Researcher: This site on a Dabb family protein from Bacteroidota mixes greasy and charged side chains across a helical surface and a neighbouring strand. A nanobody has to cover the greasy parts without stranding polar groups away from water.

The target is: MSIDLSKDGSSFVHHVFFYLKNPDNASAAEQLIDGLKKLTQVPTIQYYHIGLPAPTDRDVILGDYSISWLCLFKNLEEEEIYQSHPIHLKFIEECAHLWEKVEVFDSI

The starting nanobody is: QGQLVESGGGLVQPGGSLRLSCADAGSIATAYFVAWYRQAPGKERELVARIFLGGDIGYADFVKGRFTISRDNAKSTLYLQMNSLKPEDTAMYYCARIDTVGNTWYMYWGQGTRVTVSA

Folding the sequences together gives this model.
Amino acid sequence: MSIDLSKDGSSFVHHVFFYLKNPDNASAAEQLIDGLKKLTQVPTIQYYHIGLPAPTDRDVILGDYSISWLCLFKNLEEEEIYQSHPIHLKFIEECAHLWEKVEVFDSI
Amino acid sequence: QGQLVESGGGLVQPGGSLRLSCADAGSIATAYFVAWYRQAPGKERELVARIFLGGDIGYADFVKGRFTISRDNAKSTLYLQMNSLKPEDTAMYYCARIDTVGNTWYMYWGQGTRVTVSA
Repeated sequence: MSIDLSKDGSSFVHHVFFYLKNPDNASAAEQLIDGLKKLTQVPTIQYYHIGLPAPTDRDVILGDYSISWLCLFKNLEEEEIYQSHPIHLKFIEECAHLWEKVEVFDSI
Repeated sequence: QGQLVESGGGLVQPGGSLRLSCADAGSIATAYFVAWYRQAPGKERELVARIFLGGDIGYADFVKGRFTISRDNAKSTLYLQMNSLKPEDTAMYYCARIDTVGNTWYMYWGQGTRVTVSA
């Protein structure tokens, strides 16, 4: 992963943590991962990572989420295009019933 | 789930109509996503119709023009008008919305209303 911090190549990090309604249901996790794989096709995404909680156990580590979705965008405008993109809206339509809650951290 | 209350389900013959209502103690108008889902026995819950904030409406392919989602923001009520009902539409129907508490998105559900389509 390469992050460009210059103004002309600046990065906008959009990091999403999904908490599945049924986290022990392998089918629910597979459906969400498949949805995220389709979501990667949004053209403003420069880089992505789909992850699971790592096997780390320090007390400071928040590991109770189900799936991590990390995106890099060129800037805020391109992340806003992602949010309204038909592929993203389709992801909500197909997958929102799978989660209990979602936490989002955006950074520049 | 206690903020969303569905009503209007029942037994109806094939080809019949029902109108489902979802009363919401919160606000349908400001939710990012409001929707009707259904769940038949032994099946996964599936989207029927939805409205995104800003008013964009979408339907699952199986709806084929038979159902209409609408909302009355003044009454904080979401509707599903169901026409030309088929036995395959038999399911528990749920109202749902995505809304933010603090900086966390939550998916909220009603308790459901049963729709049975049989001769």

Modeller: Every structure and binding change here is a computational prediction, not an observation. Numbering runs sequentially along each chain rather than by an antibody scheme. Swaps are always in the binder, and each trial is compared with the template, the best design so far.

Researcher: In CDR3, M107 rests against target A96 and makes a backbone hydrogen bond with target E100. Is the interaction likely to be reinforced by M107L?

Modeller: No, likely undermined. The variant has no reliable pose, but branched leucine may fit less well than flexible methionine.

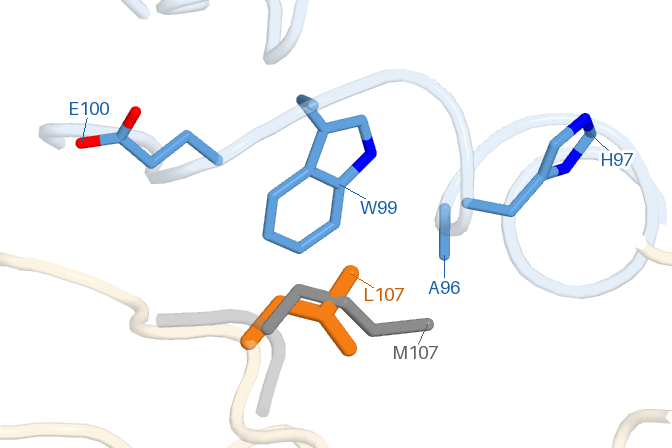
M107L beside target A96, H97, W99 and E100, with the old side chain gray, the new one orange and target residues blue. The close-ups each come from a single predicted structure, whose polar contacts are dashed; some don't hold up in repeat predictions, and the text doesn't count them.

Researcher: R50 in CDR2 forms a salt bridge with target E93. W105 in CDR3 touches target I92 and V102, bonding to the latter's backbone. Is binding preserved with R50P and W105E?

Modeller: No, it's predicted to be reduced, and the new contacts are uncertain. Losing the charge pair could be responsible, as could placing an acid beside greasy residues.

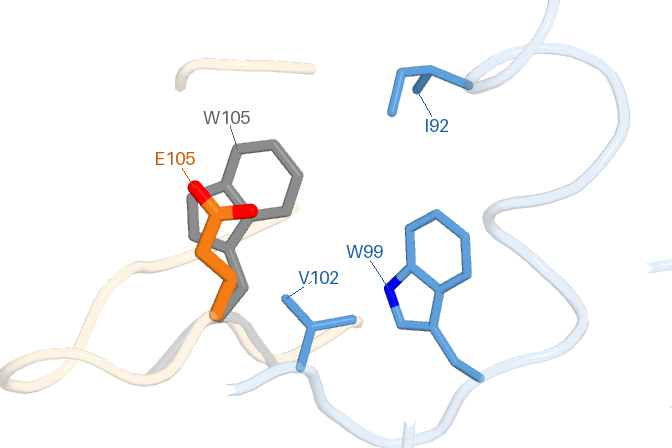
W105E near target I92, W99 and V102.

Researcher: Suppose W105M alone replaces that tryptophan against target I92 and V102. What happens to binding?

Modeller: It would likely improve, and this becomes the template. Methionine keeps the backbone bond to target V102 but gives up the packing, so tryptophan's bulk may cost more than its contacts return.

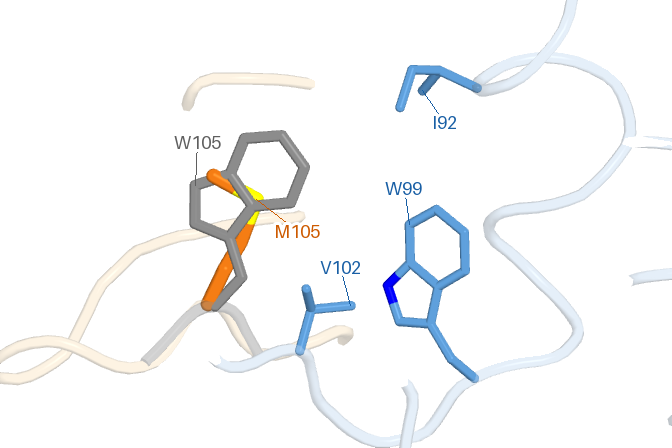
W105M near target I92, W99 and V102.

Researcher: F52 in CDR2 lies against target L89 and I92. Is F52T an improvement or a regression?

Modeller: A large predicted regression, with no dependable pose. Small, polar threonine probably cannot cover those greasy helix residues.

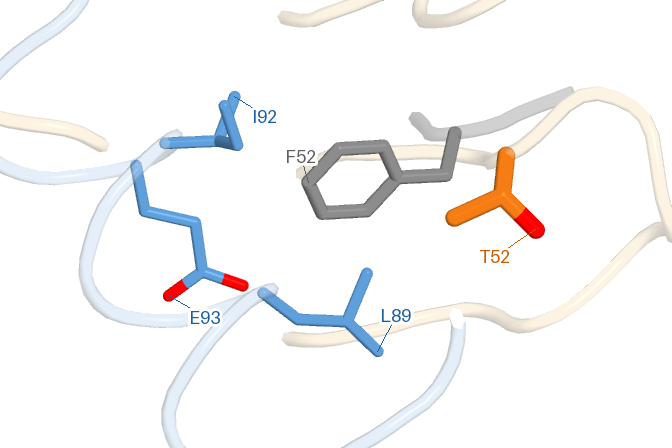
F52T beside target L89, I92 and E93.

Researcher: What's the verdict on R50K, at the salt bridge to target E93?

Modeller: Unfavorable: much weaker predicted binding, and no clear placement. Lysine keeps the charge, which suggests that arginine's reach and its flat, multiply hydrogen-bonding tip matter too.

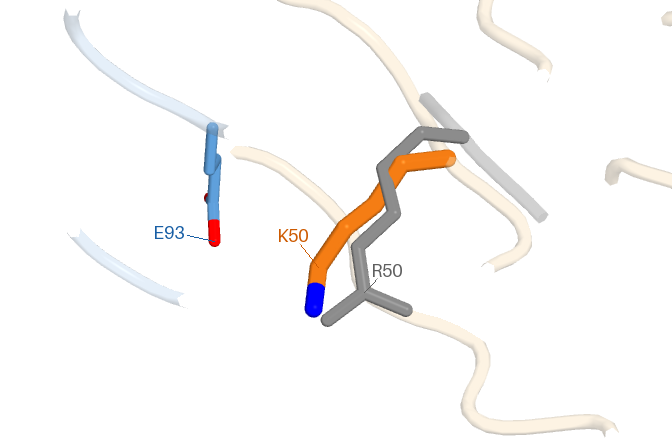
R50K with target E93.

Researcher: In CDR3, N103 grazes target V102, E103 and V104, while Y106 leans on target K101. Are N103S and Y106N likely to reinforce the interaction?

Modeller: No, they likely undermine it badly. The geometry is unresolved. Losing the ring against the lysine's hydrocarbon stem could explain it, but either swap may contribute.

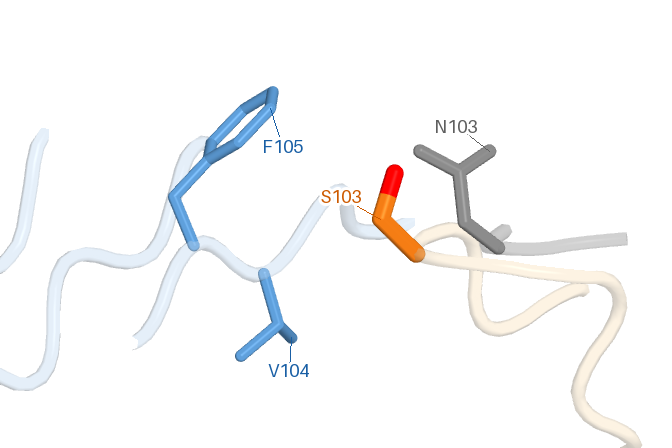
N103S near target V104 and F105.

Researcher: F33 in CDR1 contacts target I92, and T100 in CDR3 has no steady partner. Is binding preserved with F33M and T100R?

Modeller: Preserved and improved, by prediction, so both join the template. M33 only brushes target I92 and R100 finds no lasting contact, but binder N103 gains a backbone bond with target V104. The loop may settle better along the strand, though neither swap can be credited alone.

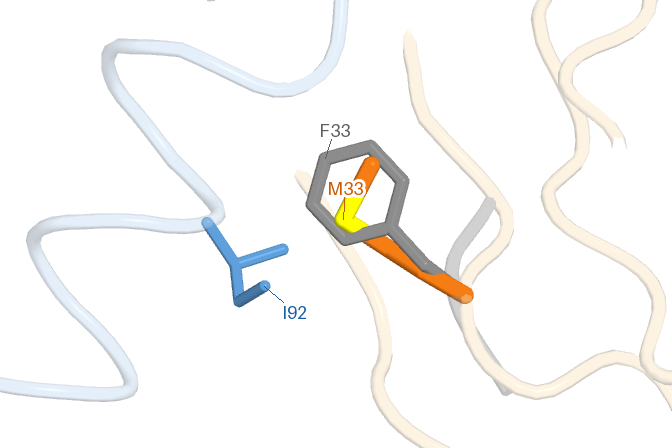
F33M beside target I92.

Researcher: Suppose M107S goes in, where methionine meets target A96 and E100. What happens?

Modeller: Binding would probably weaken sharply. No trustworthy pose emerges, and serine may be too short and polar to fill the space against target A96.

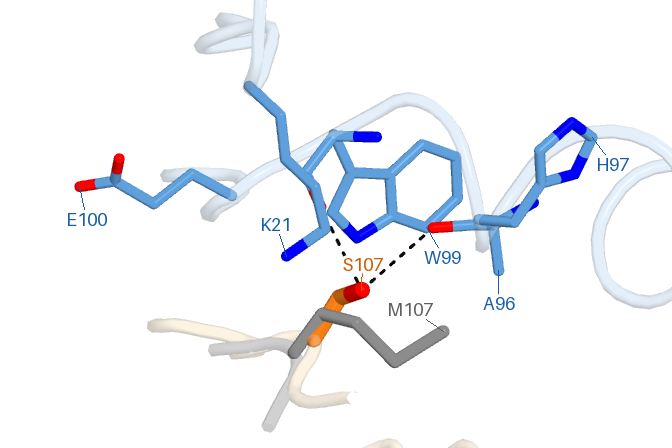
M107S among target K21, A96, H97, W99 and E100.

Researcher: Is M107W, a larger side chain at that same contact with target A96, an improvement or a regression?

Modeller: A large computed regression. Its contacts are unknown, but the rigid indole may crowd a space that suits a slender chain.

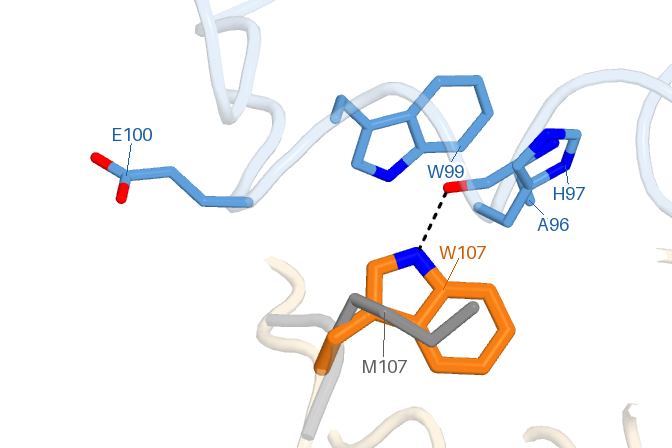
M107W beside target A96, H97, W99 and E100.

Researcher: N103 now bonds to the backbone of target V104 through both its backbone and its side chain, and Y106 still meets target K101. What's the verdict on N103L with Y106D?

Modeller: Unfavorable: far weaker modelled binding, without a settled pose. Leucine cannot make the side-chain bond, and aspartate lacks the ring. Any attraction to the lysine apparently fails to compensate.

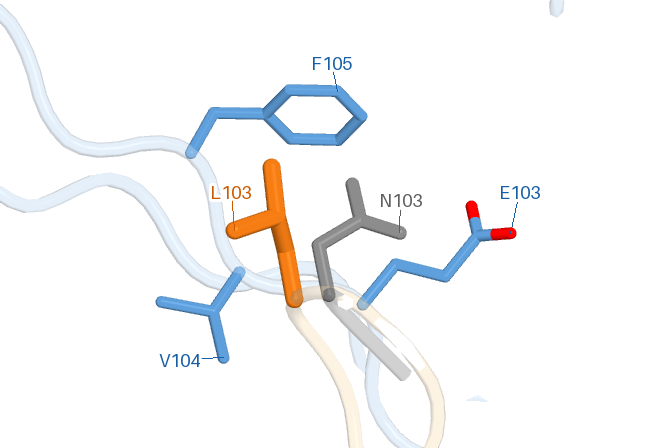
N103L laid onto the earlier design's pose, near target E103, V104 and F105.

Researcher: Neither L53 in CDR2 nor V101 in CDR3 touches the target consistently. Are L53P and V101R likely to reinforce the interaction?

Modeller: No, it is likely undermined. The new residues have no steady partners either, so contacts don't explain this. A change in loop shape is one possibility.

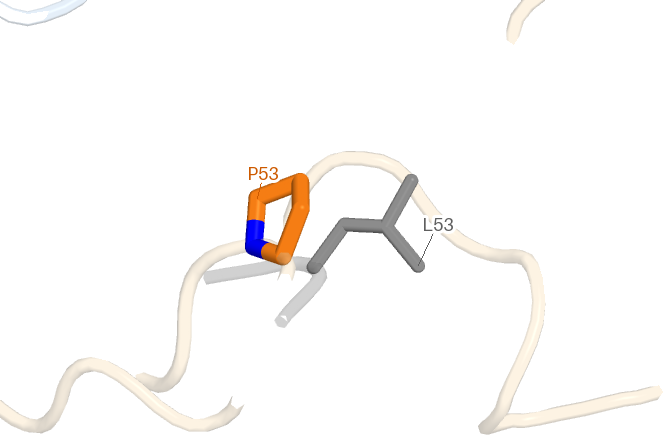
L53P, with no target residue close enough to draw.

Researcher: On the present template, M107 still meets target A96 and E100. Is binding preserved with M107L here?

Modeller: No, it's predicted to fall steeply, again with no reliable pose. Leucine loses in both backgrounds, suggesting that similar size and greasiness cannot replace methionine's shape.

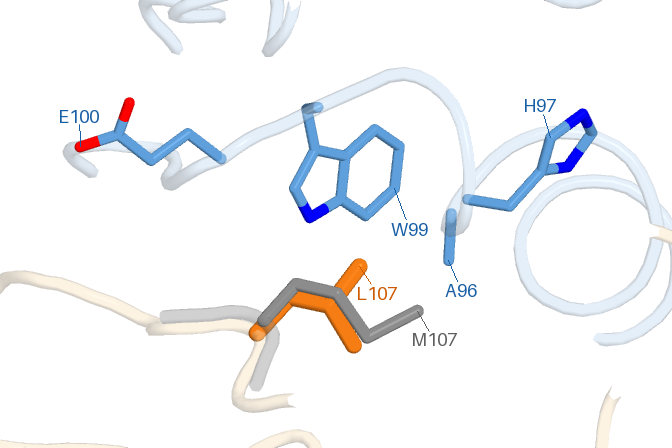
M107L near target A96, H97, W99 and E100.

Researcher: Suppose F52V replaces the ring over target L89 and I92. What happens?

Modeller: Binding would probably weaken greatly, and the placement is uncertain. Nonpolar valine fails as threonine does, which points to the ring's reach and area rather than polarity alone.

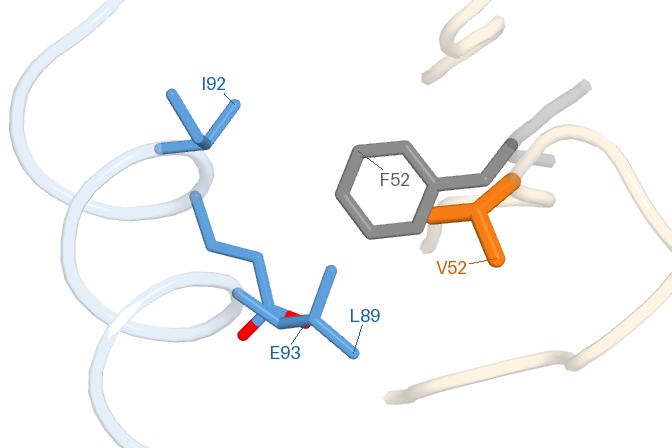
F52V beside target L89, I92 and E93.

Researcher: M105 holds only its backbone bond to target V102. Is M105Y an improvement or a regression?

Modeller: A predicted improvement, and the new template. Tyrosine retains that bond and also lies against target V104, plausibly adding nonpolar contact without disturbing the backbone pairing.

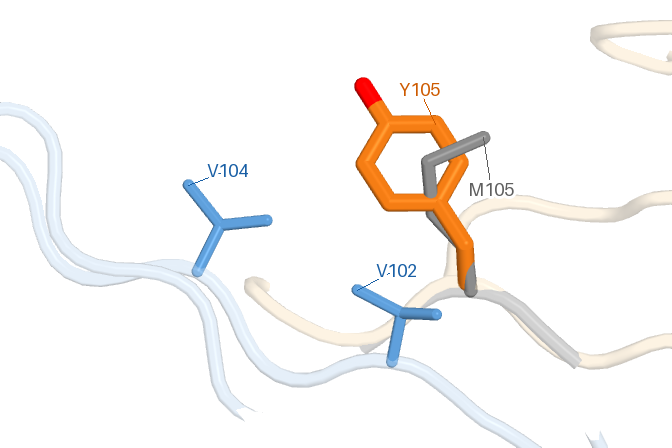
M105Y with target V102 and V104.

Researcher: R50 pairs with target E93, and N103 bonds to target V104. What's the verdict on R50N with N103G?

Modeller: Unfavorable: much weaker expected binding, with no convincing pose. Asparagine cannot form the salt bridge, while glycine removes a bonding side chain and may loosen the loop. Their effects can't be separated.

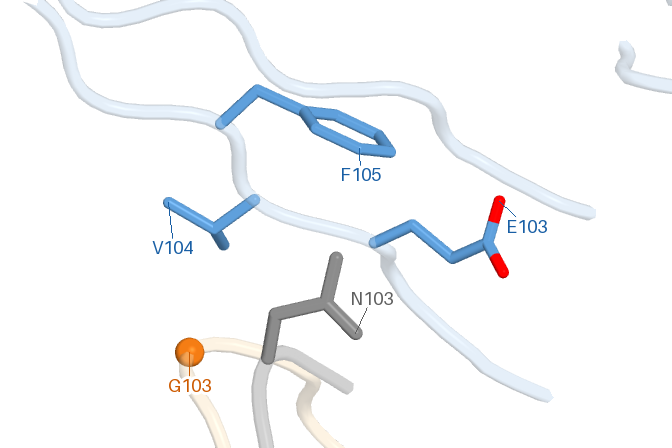
N103G laid onto the earlier design's pose, near target E103, V104 and F105.

Researcher: Is R50Y alone, replacing the partner of target E93, likely to reinforce the interaction?

Modeller: No, it likely undermines it severely. The new contacts can't be assigned, but a neutral ring and hydroxyl seem a poor substitute for arginine beside that acid.

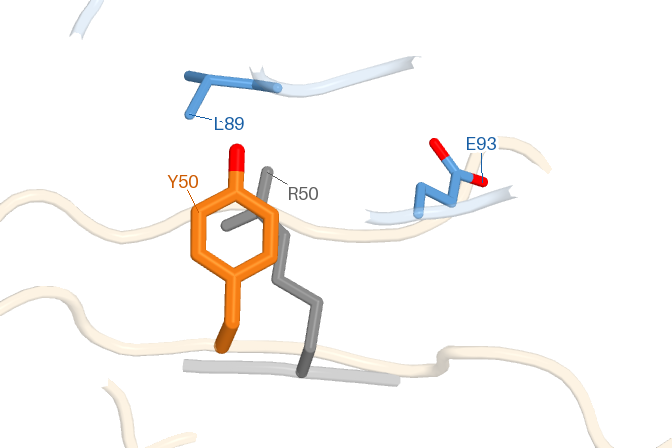
R50Y near target L89 and E93.

Researcher: Y106 rests on target K101. Is binding preserved with Y106Q alone?

Modeller: No, it's predicted to be greatly reduced, leaving the pose unclear. This isolates position 106, where a broad ring probably supports the lysine's stem better than a polar chain does.

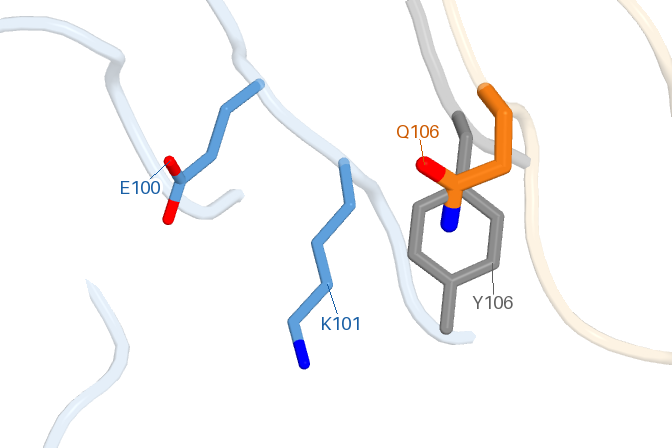
Y106Q beside target E100 and K101.

Researcher: Y105 bonds to target V102 and touches target V104. Suppose Y105W restores the tryptophan. What happens?

Modeller: Binding would probably weaken a great deal. The backbone bond survives and binder F52 gains contact with target E93, but the packing against target V104 goes, as does binder N103's side-chain bond to it. The larger ring may unsettle the loop, consistent with the earlier gain from W105M.

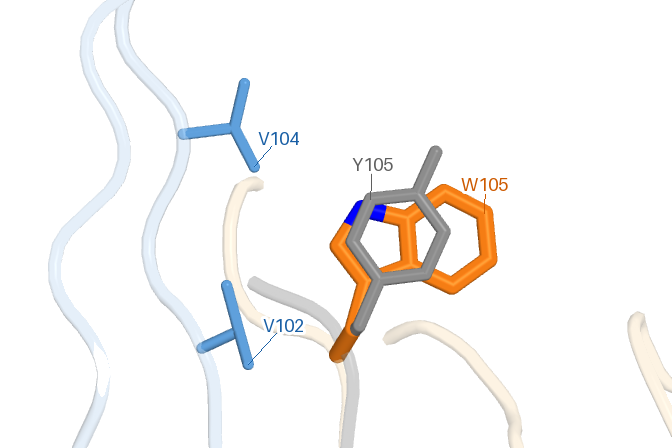
Y105W with target V102 and V104.

Researcher: Which design comes out best overall?

Modeller: The one carrying F33M, T100R and W105Y relative to the start. Its predicted binding is far better than the starting design's, with moderate confidence in the modelled interface.

Its sequence is: QGQLVESGGGLVQPGGSLRLSCADAGSIATAYMVAWYRQAPGKERELVARIFLGGDIGYADFVKGRFTISRDNAKSTLYLQMNSLKPEDTAMYYCARIDRVGNTYYMYWGQGTRVTVSA

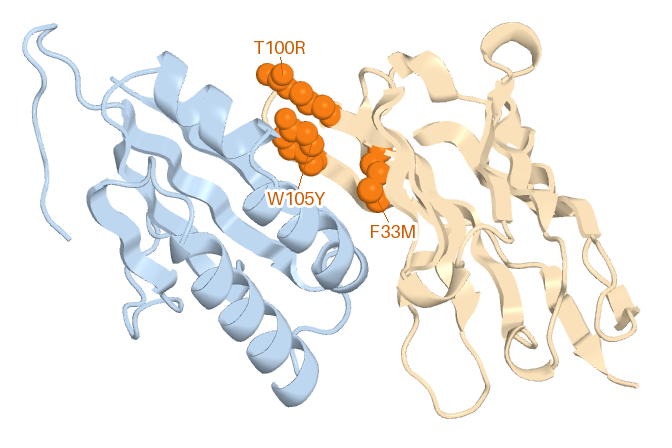
The whole final complex, with the target pale blue, the binder pale orange and side chains that differ from the start as orange spheres.

Researcher: So what does this target want from a binder?

Modeller: The predictions favor a CDR3 that pairs with the target's strand, with binder N103, Y105 and M107 making backbone bonds to target V104, V102 and E100 respectively. At binder position 105, tyrosine ranks above methionine, and both above tryptophan. Position 106 favors tyrosine's ring against target K101, and 107 favors flexible, unbranched methionine against target A96. Asparagine looks useful at 103, though it is never swapped alone, and M33 and R100 are supported only as a pair.

On the helical surface, they favor arginine at binder position 50 for target E93, and phenylalanine at 52 over target L89 and I92. Framework residues add contacts that no trial tests: Y37 and W109 with target H97, L47 with target E93, and E44 with target Q31.

The predictions argue against shrinking the rings at 52 and 106, putting tryptophan at 105 or 107, and assuming that a similar residue will do. Even R50K and M107L cost much of the modelled binding, so shape appears to matter here alongside charge and greasiness.